Substitutions in a minibinder against bacterial TatD

One loop tyrosine of the bacterial hydrolase TatD meets both helices of the 74-residue minibinder studied here. All structures and binding outcomes below come from computation, and none has been measured.

Target sequence: MLKEPIKFVDAHTHVQFAAFEKDWKETIDRALGKNVWLVNVGTQKDTSLRAVEIARKYDKGIYAAVGLHPVHTEKSFHDVKELGTDDTTREFTSRGEAFDFAHYKKLAEDPKVVAIGECGLDYYHLGDSTKKRQAETFAAQIALAREVGKPLMIHCRSGVPERASPNIGAGRNAFSDLIAILKSEKLPERPGIVHFFSGTNENARELLDLGFFFTFGGVITFPPKAGKLAGDYDEVIKMIPLERILSETDAPYVTPVPYRGKRNEPAYVVEVVKKLAEIKEKSLPEMAGIIFENARQMFLI

Starting binder: EDAIDEAMRNLTLEIYQRAFRQYQQAARRLDELEESDDDDDEEALEEAYYYYFDLFDRLMRLEGRYFRALRRRR

Co-folded model of the target and the binder:
Amino acid sequence: MLKEPIKFVDAHTHVQFAAFEKDWKETIDRALGKNVWLVNVGTQKDTSLRAVEIARKYDKGIYAAVGLHPVHTEKSFHDVKELGTDDTTREFTSRGEAFDFAHYKKLAEDPKVVAIGECGLDYYHLGDSTKKRQAETFAAQIALAREVGKPLMIHCRSGVPERASPNIGAGRNAFSDLIAILKSEKLPERPGIVHFFSGTNENARELLDLGFFFTFGGVITFPPKAGKLAGDYDEVIKMIPLERILSETDAPYVTPVPYRGKRNEPAYVVEVVKKLAEIKEKSLPEMAGIIFENARQMFLI
Amino acid sequence: EDAIDEAMRNLTLEIYQRAFRQYQQAARRLDELEESDDDDDEEALEEAYYYYFDLFDRLMRLEGRYFRALRRRR
Repeated sequence: MLKEPIKFVDAHTHVQFAAFEKDWKETIDRALGKNVWLVNVGTQKDTSLRAVEIARKYDKGIYAAVGLHPVHTEKSFHDVKELGTDDTTREFTSRGEAFDFAHYKKLAEDPKVVAIGECGLDYYHLGDSTKKRQAETFAAQIALAREVGKPLMIHCRSGVPERASPNIGAGRNAFSDLIAILKSEKLPERPGIVHFFSGTNENARELLDLGFFFTFGGVITFPPKAGKLAGDYDEVIKMIPLERILSETDAPYVTPVPYRGKRNEPAYVVEVVKKLAEIKEKSLPEMAGIIFENARQMFLI
Repeated sequence: EDAIDEAMRNLTLEIYQRAFRQYQQAARRLDELEESDDDDDEEALEEAYYYYFDLFDRLMRLEGRYFRALRRRR
């Protein structure tokens, strides 16, 4: 039996989110105890700052990404009643954030910051009128990534008809626009990661040609019925070279089997790596080692 | 005053926590429907799947409100 534990990476997680407010430290300690290293990903000013603050508390294994997610560039309205719950509160508005280059640059210069993101395009939640602002905000973050010499952590979701799967790109093609923007900009030397990849094999090939890596998360573990609705990840995962694959949780959301129903956490990335190992026909230690080396190369950790 | 900011923060967190419990319940519903042998449950599974991801998406937006409420305390 080997004495060296297997190393794992959760390349995209949100332990700074409200779901972990009471126990984020214990959650991280569980991950480190299973030899899981992680990147805490900001989505706006506050969550980016918090990700850096948490990462600074650890010598190794806990890192941050800072950036402005496309859903936070626009004003949004929430009505708790729409969720079918007993409603004792009024509708609230989330104000949009304009991208403050100087603020994010100051955060990004911290050695614990390993990527610029979460940034990109979201045509699933946001209407056509927002596309220009999304593209401009994304381009500004590409410029930041190039300036600080750090890779991108990319969010991209295509629009779909109301009844279509969120992972099936039946609407206008956000990946086509994403790729066009990436080709028109000077990329950082390590271009980045497309997180929670949901594009086609053709999208993946074009992104591979640009030098991108891909994360896969808990949705790939879903049983055959739900997995069919989520899209068939097996084919695209088989096509992507081993050297471009990363694993993630996107905690607290999208919990992998067998923990579905529980709050997701970085320690559960082991279940995602097991599924990746199955698809790529590798043992768990082999697949985990490949993913860890990929993360080391991309994040310089 | 600080009392008003704290009340808004607590209300925002309460809304988020309620939505998160709904999300976890939706996840367990998916497990139940996935384990069902009843062919009539296929339409229900599809509906539950979209609801699960609709809740996921709303939680991402609610997270922004919670952190803005925290920021006002400063």

That tyrosine is the target's Y253. Each variant is compared with the template, the best design so far. Substitutions are always in the binder.

1. What does Y50N+G64N do in helix 2? Predicted binding is unchanged. Y50 lies along the target's R163 to P166, whereas the shorter asparagine keeps only a hydrogen bond to the backbone of target A164. N64 adds a hydrogen bond to target H72, so a loss and a gain may cancel. The starting design remains the template.

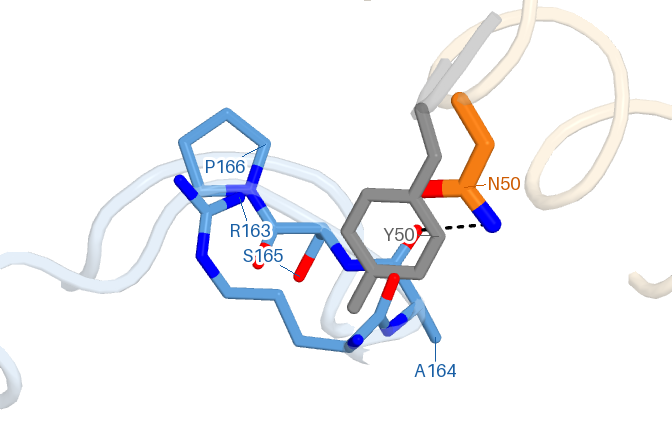
Y50N beside target R163, A164, S165 and P166, with the old side chain gray, the new one orange and target residues blue. The close-ups each come from a single predicted structure, whose polar contacts are dashed; the text follows the consensus of the predictions, so the two can differ.

2. How does A27V fare in helix 1? Predicted affinity is lower, and valine is not kept. Alanine rests against target R260, and valine also reaches G261, but the binder's D31 loses its salt bridge to R260 and its Y52 and F56 lose contacts. The branched side chain may crowd this loop.

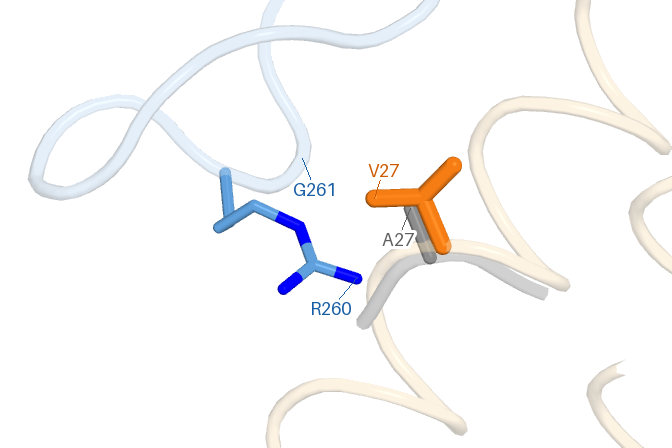
A27V with target R260 and G261.

3. What follows from M60Y? The model finds no real difference in binding. Methionine touches target F17 and Y253. Tyrosine leaves F17, reaches T43 and H69, and hydrogen-bonds to target H14 and E118. Burying a hydroxyl may cost as much as these bonds return, and methionine stays.

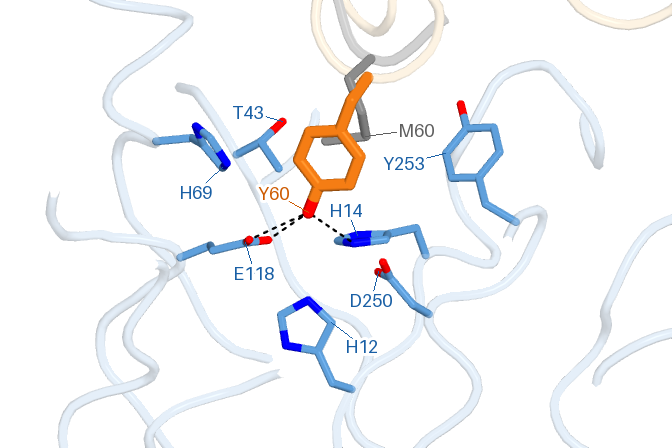
M60Y with target H14, T43, H69, E118 and Y253.

4. What is the effect of F53W? Predicted binding is improved, and this variant becomes the template. Phenylalanine leans on target P166, while tryptophan settles against F196 and V254. Its larger ring probably covers this hydrophobic patch more fully. On helix 1, binder R28, E34 and E35 also gain contacts.

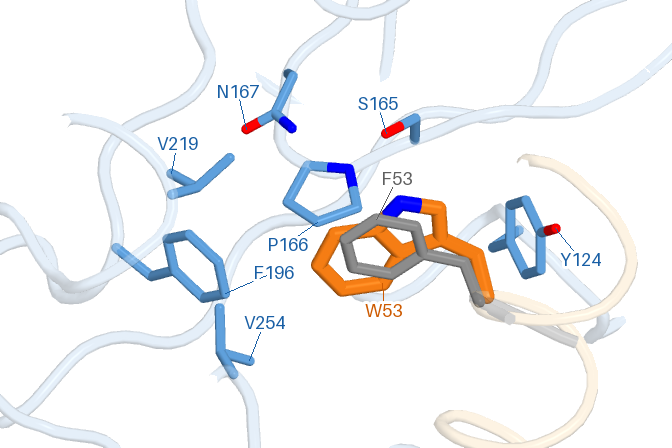
F53W with target P166, F196, V219 and V254.

5. Does R61H alter anything? Predicted affinity holds steady, so arginine stays. R61 only grazes the target around H72 and H78. Histidine sits against target V71, but binder M60 and R65 lose contacts, suggesting an even trade.

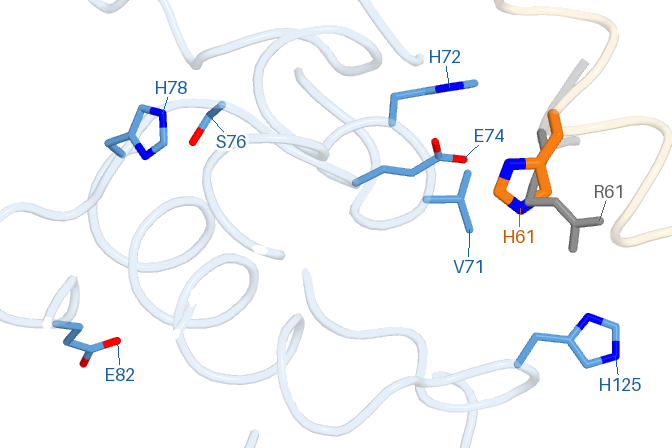
R61H with target V71, H72 and H78.

6. What about F56L+R65H? Predicted binding is unchanged, and neither is adopted. Leucine keeps the phenylalanine's contact with target Y253 but loses V254. Histidine still touches target S94, without the arginine's hydrogen bond. Neither the ring at 56 nor that bond appears essential.

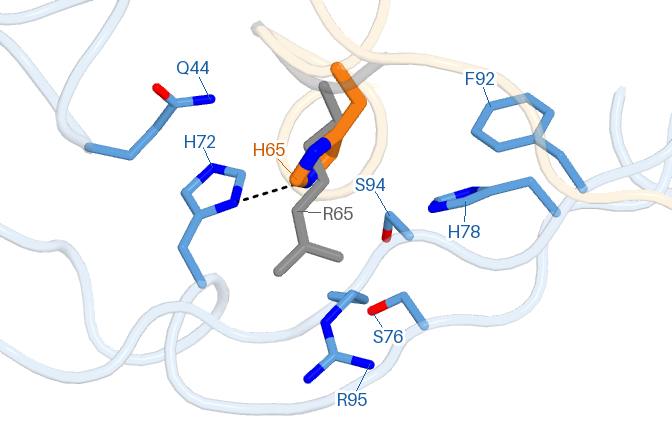
R65H with target H78, F92 and S94.

7. Where does I15V+F67H lead? By the model, it binds about as well as the template, which stands. The smaller valine keeps target L83 but loses V80 and F92. F67 has no consistent partner in the template, whereas histidine meets target D46 and T47 and hydrogen-bonds to the Q16 backbone. These changes may offset each other.

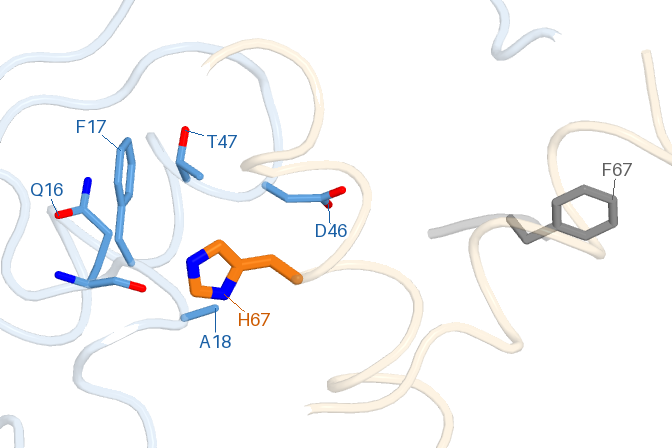
F67H with target Q16, D46 and T47, the old binder overlaid on the new pose.

8. How does G64E perform? Predicted affinity stays level, and the template is unaltered. Glycine only skims target Q44, D46 and T47. Glutamate extends to hydrogen-bond with the backbone of target G96, but binder M60 loses a backbone hydrogen bond to target H72, perhaps cancelling the gain.

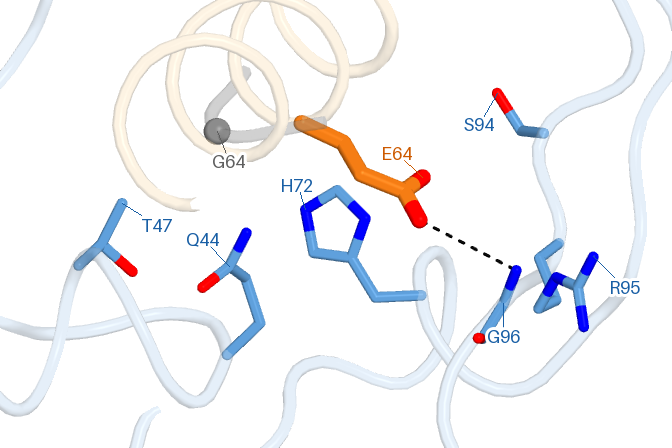
G64E with target Q44, H72 and G96.

9. What comes of I15M+R58K? Predicted binding does not move, and both are set aside. Methionine remains on target L83 and F92, exchanging V80 for H78. Lysine forms a salt bridge with target E82, replacing the arginine's hydrogen bond to that backbone and its contact with L83. Each keeps its chemical class, which may explain the tolerance.

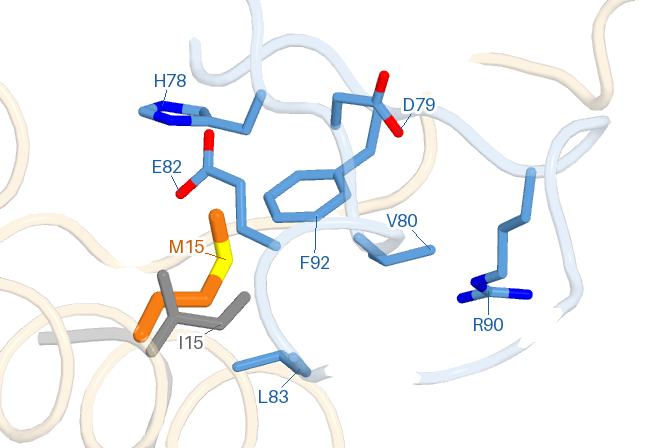
I15M with target H78, V80, L83 and F92.

10. What happens with Y23R+Y52D? The variant is far less likely to bind, by the model, and is dropped. Y23 lies against target Y253 and hydrogen-bonds to the V254 backbone, while arginine hardly reaches either. Y52 only brushes target V254, and aspartate finds no partner. Losing the ring at 23 is the likelier cause, though the new negative charge at 52 could contribute.

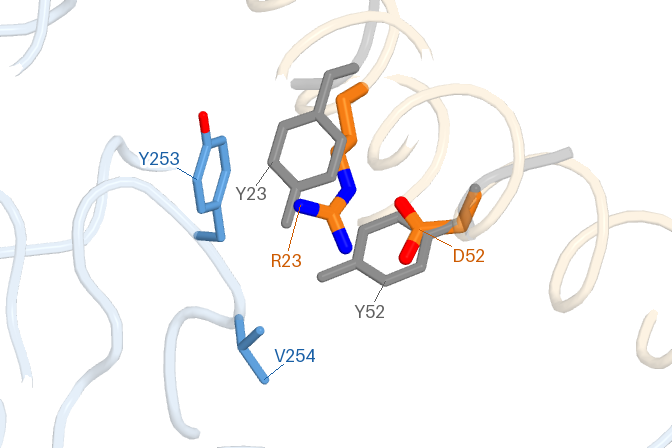
Y23R+Y52D with target Y253 and V254.

11. How does R18K+Q24D compare? Predicted binding is reduced, so the template stands. Position 18 has little target contact with either side chain. Aspartate touches target G261, which glutamine only approaches, and binder Y16 and L33 lose hydrogen bonds. A carboxylate may sit poorly near backbone carbonyls, but the two substitutions cannot be separated.

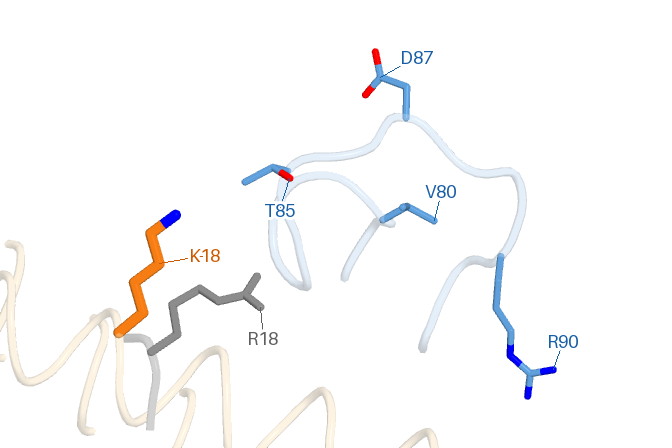
R18K with target V80, T85, D87 and R90.

12. Does Y16F+R65E make a difference? None is evident in predicted affinity, and neither is retained. Phenylalanine still covers target A18 and A19 but lacks the hydroxyl that bonds to Y253. Glutamate gives up the arginine's contact with target S94. Both polar interactions seem dispensable.

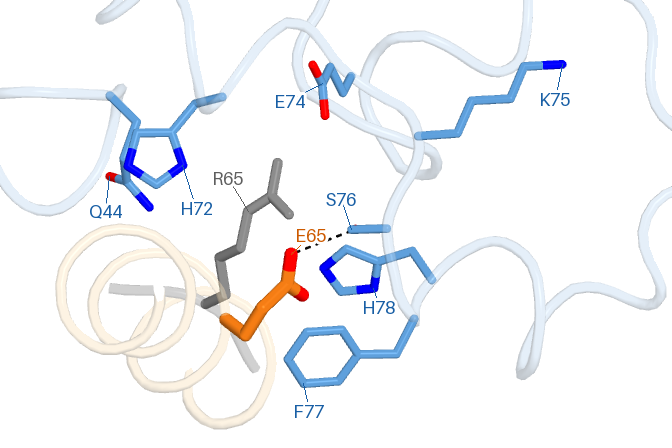
R65E with target H72, S76 and H78.

13. What does R61I+L70I bring? Predicted affinity falls, and the pair is discarded. Like arginine, I61 makes only glancing contact near target H72 and H125, and position 70 has no regular partner before or after. These contacts do not explain the result. Isoleucine favors helices less than either original residue, which might matter.

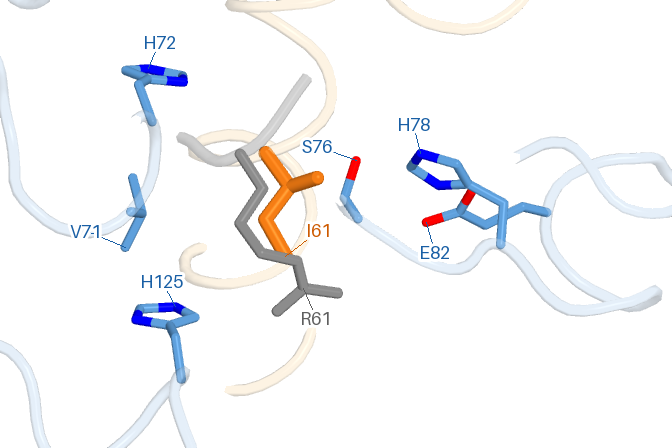
R61I with target H72, H78 and H125.

14. And F67N? Predicted binding is unchanged, so phenylalanine stays. Asparagine touches target D46 and T47, which F67 does not reliably do, while binder Y16 and M60 lose interactions with target Y253. As with histidine, reaching this patch brings no net gain.

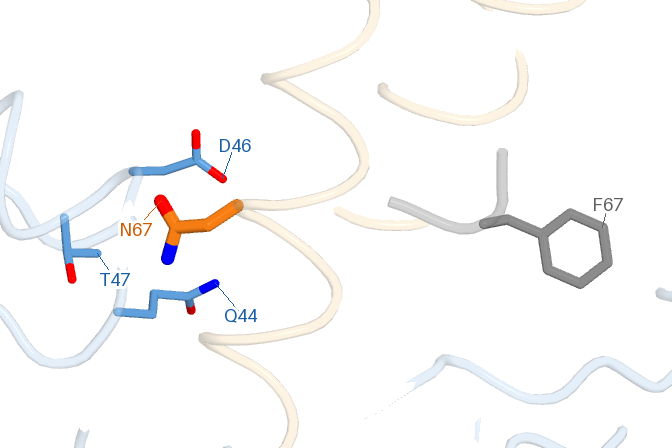
F67N with target Q44, D46 and T47, the old binder overlaid on the new pose.

15. What results from G64E+F67W? Predicted affinity is higher, making this the new template. Where glycine and phenylalanine had little hold, E64 hydrogen-bonds to target Q44 and touches H72, and W67 spreads across target Q16, D46, T47 and R50. The binder also shifts its pose. G64E alone was neutral, so the broad tryptophan ring probably matters, either by itself or together with glutamate.

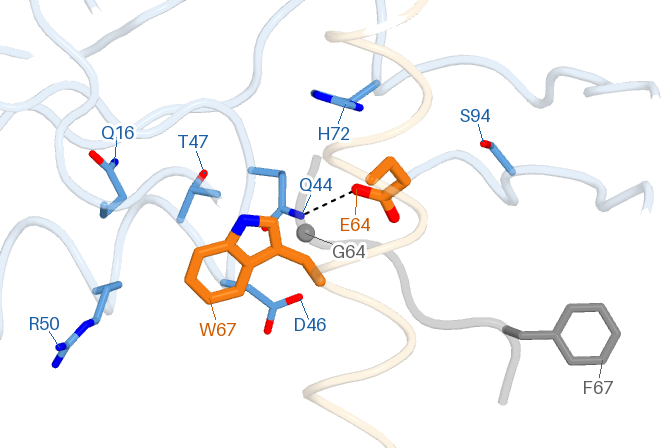
G64E+F67W with target Q16, Q44, D46, T47, R50 and H72, the old binder overlaid on the new pose.

16. How does A27E+R58Y turn out? The model makes it less likely to bind, and it is not carried forward. Glutamate goes beyond alanine's light touch to form a salt bridge with target R260 and hydrogen bonds to the T255 and G261 backbone, while binder E34 loses its own bridge to R260. Tyrosine leaves the arginine's partner, target E82, for V80 and F92, keeping L83. Crowding at 27 would fit the valine result too, but R58Y may share responsibility.

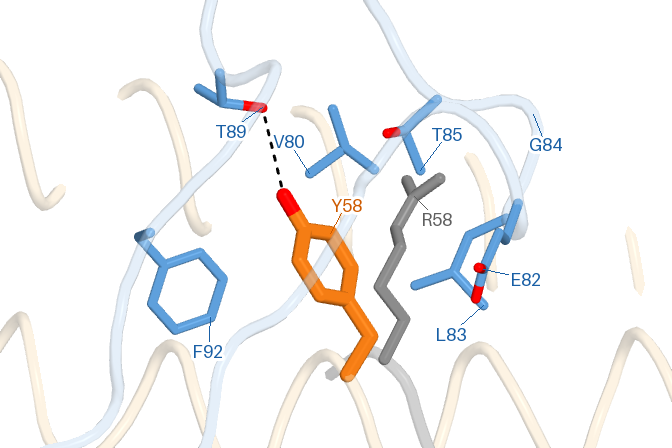
R58Y with target V80, E82, L83 and F92.

17. What does D31N+Y52G change? Predicted binding is much the same, and the template stays. Asparagine replaces the salt bridge to target R260 with a hydrogen bond, which appears sufficient. Glycine removes a ring that scarcely meets target V254. That tolerance suggests the drop with Y23R+Y52D comes from position 23 or the added charge, rather than from losing Y52.

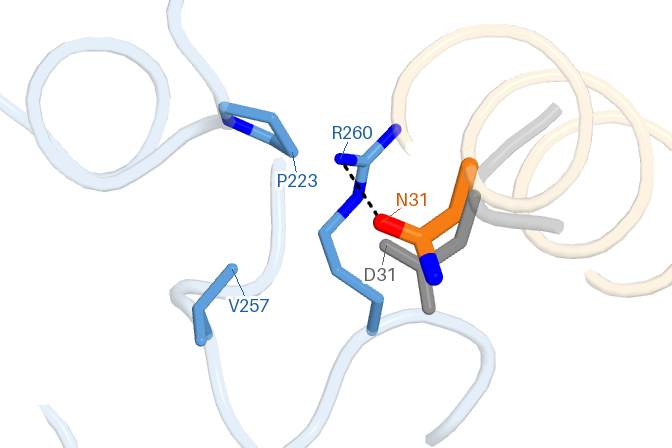
D31N with target P223, V257 and R260.

The best design overall carries F53W+G64E+F67W. Its predicted binding is greatly improved over the start, and its interface is modelled with confidence.

Final binder: EDAIDEAMRNLTLEIYQRAFRQYQQAARRLDELEESDDDDDEEALEEAYYYYWDLFDRLMRLEERYWRALRRRR

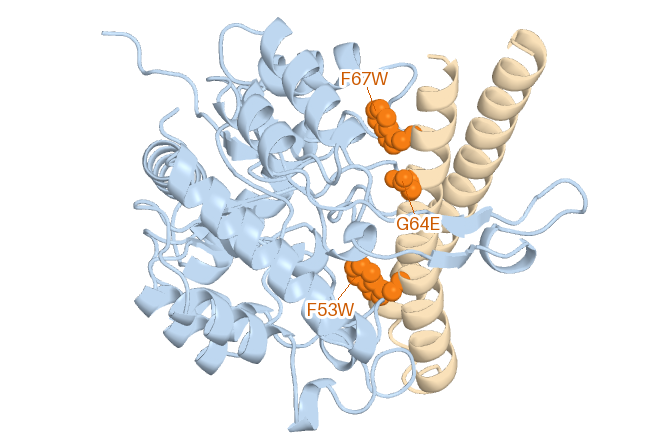
The final complex, with the target pale blue, the binder pale orange and side chains that differ from the start as orange spheres.

The predictions favor large aromatic side chains at three binder positions. Tryptophan at 53 covers target F196, V219 and V254. Tryptophan at 67 spans target Q16, D46, T47 and R50, paired with glutamate at 64 near Q44. Tyrosine at 23 holds target Y253 and V254, although its importance is inferred from a double substitution.

Around these, binder positions 16 and 56 supply hydrophobic contact and tolerate Y16F and F56L. Position 31 accepts either an acid or an amide facing target R260. Binder D57 and R71 form salt bridges with target R157 and D46, but their value is untested.

The predictions favor keeping alanine at 27 and avoiding the pairs Y23R+Y52D, R18K+Q24D, R61I+L70I and A27E+R58Y. Extra hydrogen bonds alone do not reliably raise predicted affinity here. Both modelled gains include a tryptophan that covers more of the target's surface.